# Designing a minibinder against a Streptomyces flavin reductase family protein

The binder covers a patch of strands and loops on a flavin reductase family protein from Streptomyces, where hydrophobic and charged side chains lie beside an exposed strand edge. All structures and outcomes here are computed from predicted interfaces, not measured.

Target sequence: MTALGVAPAAPHTDVSQDFRHLMKMWPSGVSVVTTQVDGAPYGFTASSFTSVSMHPPMISVCLDRSARCAPAFAEADWISVNVLGSHQDGLAGRFASKLDDKFNGLTVVEGAGGAPAFPDSLGVIECRLDRVIPAGDHLILLANVHRATHLGASEPLAYYRSAFAEVSPRERAR

Starting 63-residue binder: MEEELKKIAEDFLKIYTDGDTRRVTSGNEIFLVIAIKKGPNTYRVEVRDENNKLIGSFLLKKD

Substitutions are always in the binder, and every residue numbered above 100 below belongs to the target. Each round starts from, and is compared with, the best design so far, called the working design.

## Round 1

We begin with R to W at position 23 and V to I at position 24, in the binder's first strand. R23 makes a backbone hydrogen bond and a salt bridge with target E110, while V24 packs against V109.

The variant shows greatly reduced predicted binding and is discarded. No reliable pose emerges. Losing the salt bridge may contribute, but the two substitutions cannot be separated.

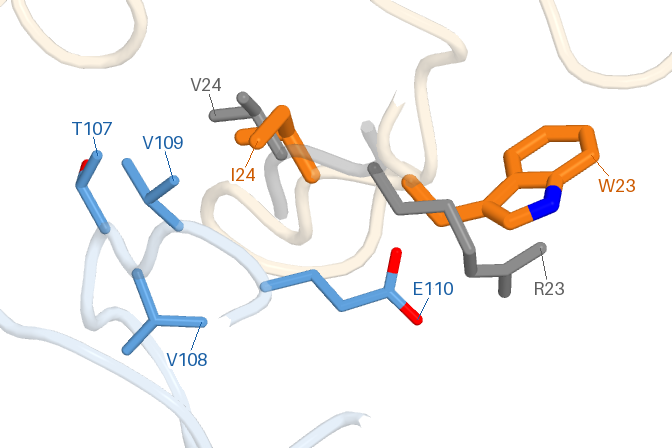
Positions 23 (R to W) and 24 (V to I) near T107 through E110, with old side chains gray, new ones orange and target residues blue. Only one of the repeated predictions is pictured each time, with dashes for its possible hydrogen bonds; some don't hold up in repeat predictions, and the text doesn't count them.

## Round 2

Next come D to E at position 11 and R to E at position 23. D11, in the first helix, rests on target P119 near the like-charged D120; R23 pairs with E110.

The computed result is a large loss relative to the working design, with no dependable pose. Putting an acid opposite E110 plausibly turns attraction into repulsion.

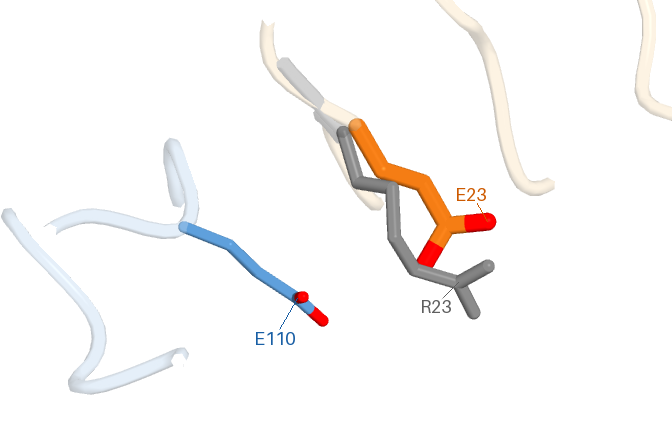
R to E at position 23, overlaid on the earlier pose beside target E110.

## Round 3

D to E at position 11 is now paired with F to H at position 12. These helix residues contact target P119 and V109, respectively.

The predicted consequence is weakened binding. E11 adds contact with T107 but remains near D120, and H12 only grazes V109. Lingering repulsion and poorer hydrophobic packing may outweigh the contacts gained.

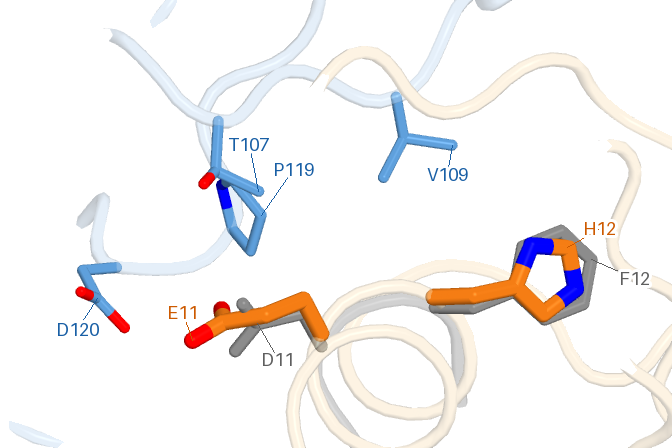
D to E at position 11 and F to H at position 12, with target T107, V109, P119 and D120.

## Round 4

This round combines I to M at position 15 with R to E at position 22. I15 sits on the helix against target V109, P119 and L151; R22, on the strand, just brushes E110.

The variant shows much weaker modelled binding, without a trustworthy pose. Flexible methionine may fit less well, or the new acid may be repelled by E110.

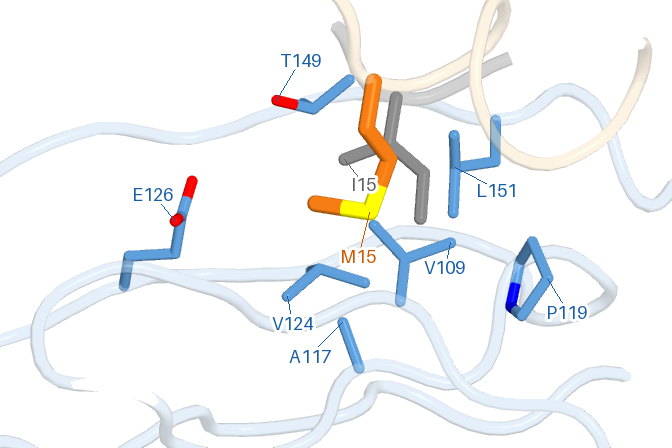
I to M at position 15, with target residues including V109, P119 and L151.

## Round 5

R to L at position 23 alone changes the residue salt-bridged to target E110.

Predicted binding falls below the working design's. L23 keeps the backbone hydrogen bond and packing but cannot form the salt bridge, suggesting that the charge itself matters.

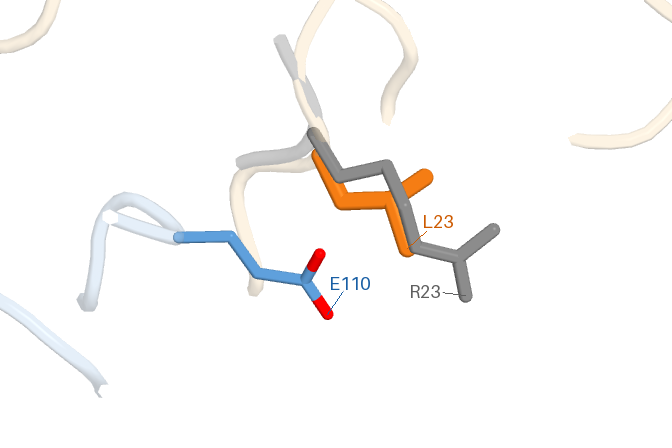
R to L at position 23 beside target E110.

## Round 6

Here we have D to A at position 11 and N to K at position 51. D11 touches target P119 near D120, while loop residue N51 makes no consistent target contact.

The computed consequence is strengthened binding, and this becomes the working design. A11 still touches P119, and K51 finds no steady partner. Relief of repulsion from D120 is the likeliest explanation, though neither substitution is tested alone.

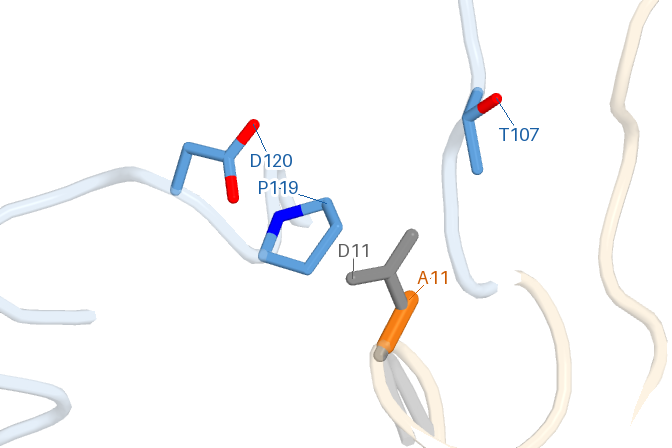
D to A at position 11, with target T107, P119 and D120.

## Round 7

R to Y at position 23 puts an aromatic ring in place of the charge facing target E110.

The variant shows reduced predicted binding. Y23 keeps the strand pairing and adds a backbone hydrogen bond, but the salt bridge disappears, as does binder Y16's packing on E126. As with leucine, the missing charge probably hurts.

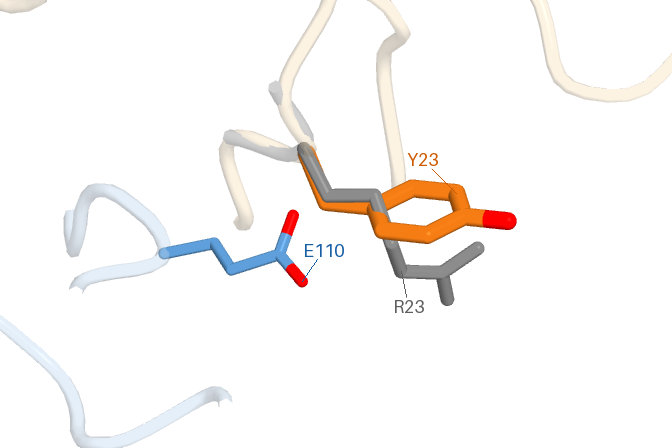
R to Y at position 23 beside target E110.

## Round 8

The substitutions are A to V at position 11 and R to Q at position 22. A11 rests on target P119, and R22 lightly touches E110.

The modelled result is a large loss. Both contacts persist, and binder D18 gains a salt bridge to R147, so the contacts do not explain it. Valine's poor helix propensity or the lost positive charge could be responsible.

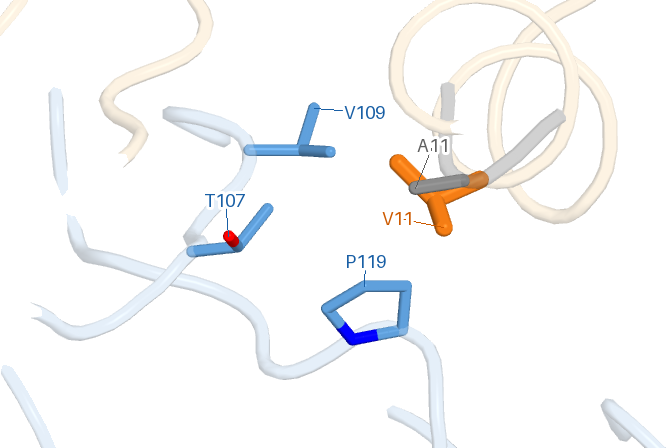
A to V at position 11, with target T107, V109 and P119.

## Round 9

F to Y at position 12 adds a hydroxyl to the ring lying against target V109.

Binding is predicted to be roughly preserved, and the working design stays. Y12 only skims V109, and binder S26 loses packing on T107. Binder D18 gains a salt bridge with R147, but R22 also approaches that positive residue. These shifts may cancel out.

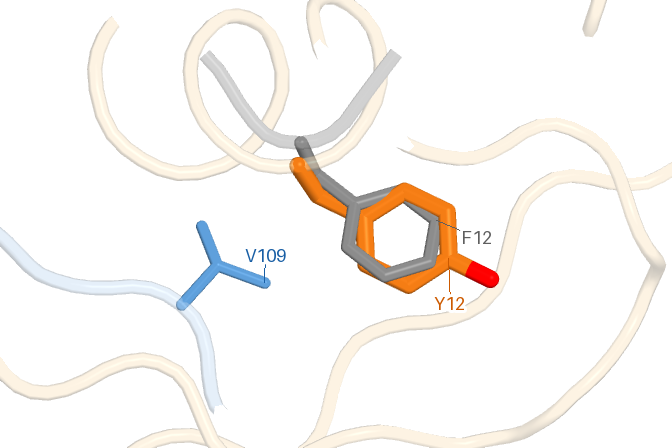
F to Y at position 12 beside target V109.

## Round 10

R to Y at position 23 comes with N to T at position 28. R23 pairs with target E110, and loop residue N28 hydrogen-bonds to N104.

The variant shows sharply reduced predicted binding. The salt bridge goes and T28 has no steady contact, although binder G27 gains a backbone hydrogen bond with L106. The loss exceeds that from Y23 alone, suggesting that N28 contributes.

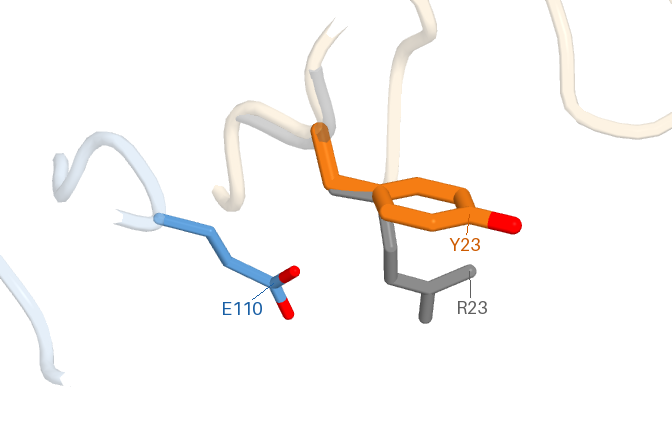
R to Y at position 23, shown with target E110.

## Round 11

Now we try I to K at position 15 and V to W at position 24. Both original residues pack against target V109, with I15 also reaching P119 and L151.

Computed binding falls far below the working design's, and no credible pose forms. A charge on the hydrophobic patch, crowding by tryptophan, or both could explain this.

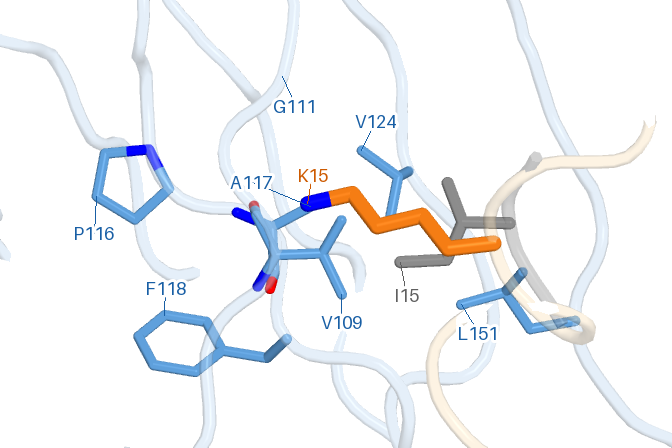
I to K at position 15, overlaid on the earlier pose with target residues including V109, A117 and L151.

## Round 12

A to E at position 11 accompanies K to M at position 14. Both helix residues touch target P119, and K14 forms a salt bridge with D120.

The predicted consequence is severely weakened binding, with the pose left uncertain. The pair restores an acid near D120 while removing its positive partner, probably an unfavorable combination.

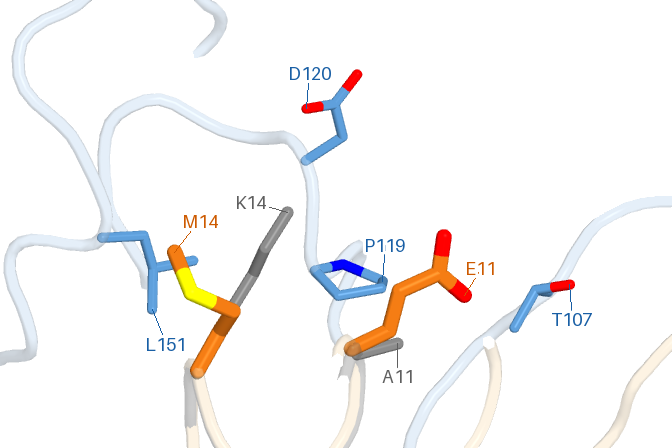
A to E at position 11 and K to M at position 14, with target residues including P119 and D120.

## Round 13

This round makes I to V at position 8 and F to Y at position 12, both in the first helix. I8 has no consistent target contact, while F12 packs against V109.

The variant shows improved predicted binding and becomes the working design. V8 makes no steady contact, Y12 grazes V109, and binder D18 and R22 approach R147 as in round 9. Since Y12 alone is about neutral, V8 appears to tip the balance, though the contacts do not reveal how.

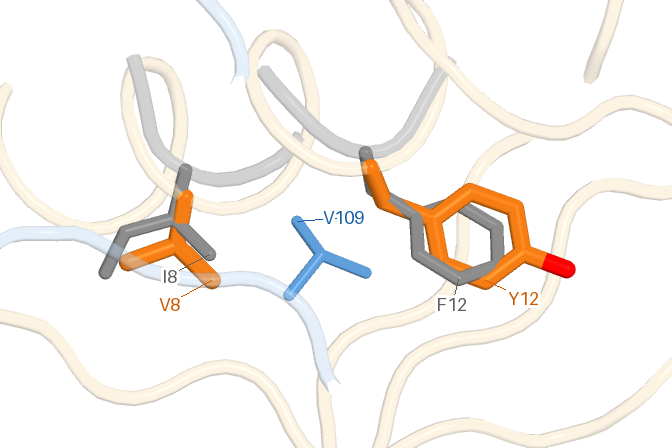
I to V at position 8 and F to Y at position 12, with target V109.

## Round 14

Next are I to F at position 15 and V to M at position 24. I15 now contacts target V109, A117, P119 and L151; V24 contacts V109.

The modelled result is a large loss. M24 still touches V109, while F15 trades P119 for V124. Binder K14 loses packing on P119, Y16 loses packing on E126, and D18 loses its salt bridge. The larger side chains may displace the helix.

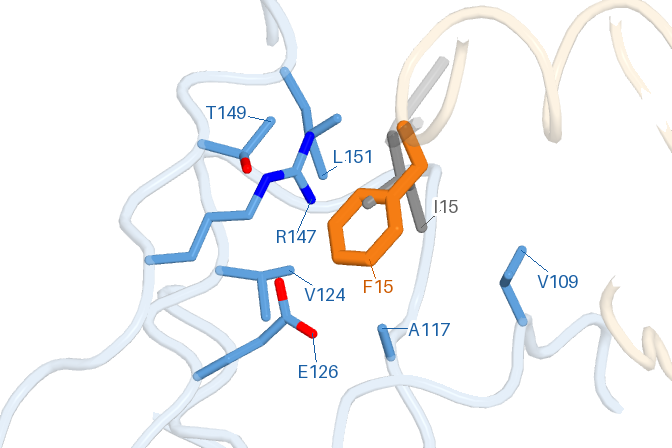
I to F at position 15, with target residues including V109, A117, V124 and L151.

## Round 15

Y to V at position 16 changes the loop residue that packs against target V109 and E126 and hydrogen-bonds to E126.

The computed consequence is weakened binding. V16 barely reaches V109 and E110, and binder D18's salt bridge disappears. Valine seems too short, and it lacks a hydroxyl for E126.

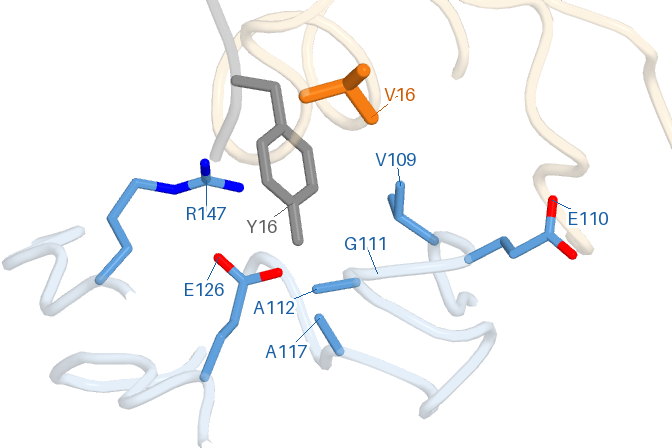
Y to V at position 16, with target residues including V109, E110 and E126.

## Round 16

T to I at position 25 alters a strand residue whose backbone hydrogen-bonds to target V108.

The variant shows improved predicted binding and becomes the working design. I25 keeps that bond and adds packing against V108 and E110. Isoleucine is beta-branched like threonine, so it probably preserves the strand while burying more nonpolar surface.

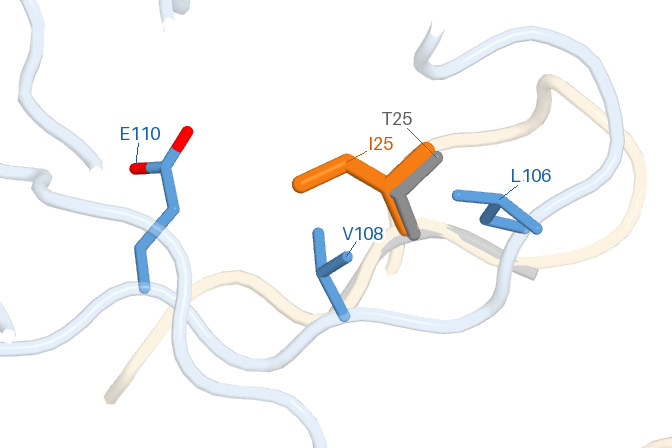
T to I at position 25, with target L106, V108 and E110.

## Round 17

I to E at position 15 alone changes the residue nestled against target V109, A117, P119 and L151.

The predicted result is a large loss. E15 touches T149 and L151 but loses the other three packing partners and sits near the like-charged E126. Lost hydrophobic contact and repulsion probably both contribute.

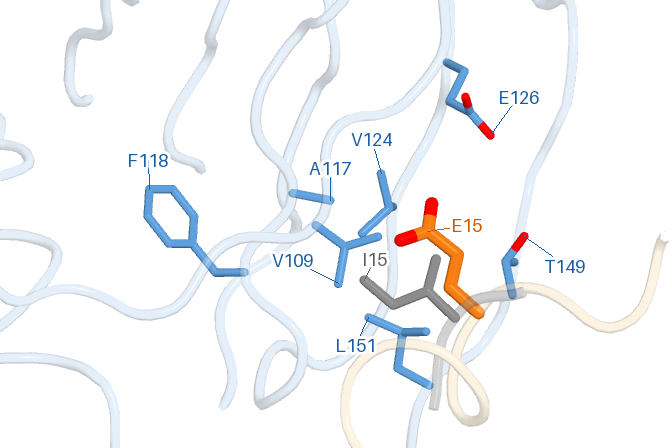
I to E at position 15, with target residues including V109, E126, T149 and L151.

## What this target wants

The best design is the one from round 16, carrying V8, A11, Y12, I25 and K51. Its predicted binding is far better than the starting design's, and its interface is modelled with confidence.

Final sequence: MEEELKKVAEAYLKIYTDGDTRRVISGNEIFLVIAIKKGPNTYRVEVRDEKNKLIGSFLLKKD

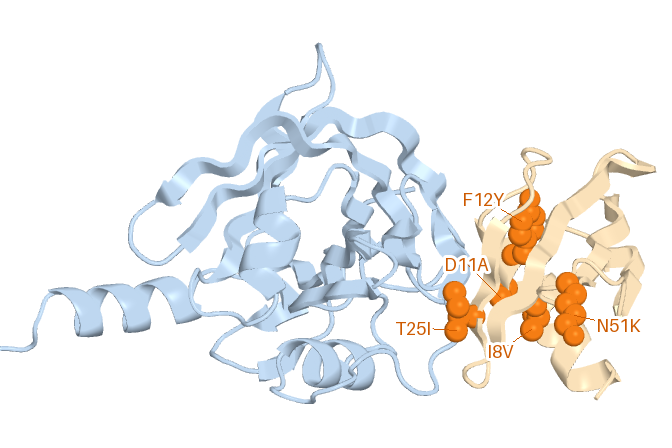
The final complex, with the target pale blue, the binder pale orange and side chains that differ from the start as orange spheres.

The predictions favor a binder strand paired with target V108 and E110, with arginine at position 23 for the salt bridge and hydrophobic isoleucine at 25. They also favor keeping I15 on the patch formed by V109, A117, P119 and L151, tyrosine at 16 to reach E126, and probably N28 to hydrogen-bond with N104. Near target D120, the preferred arrangement is a small, neutral residue at 11 beside positive K14. Position 12 accepts phenylalanine or tyrosine.

Avoid acids facing target E110, D120 or E126, uncharged replacements for R23, and shortening Y16. Enlarging V24 or replacing R22 also looks risky, although those substitutions are only tested alongside others.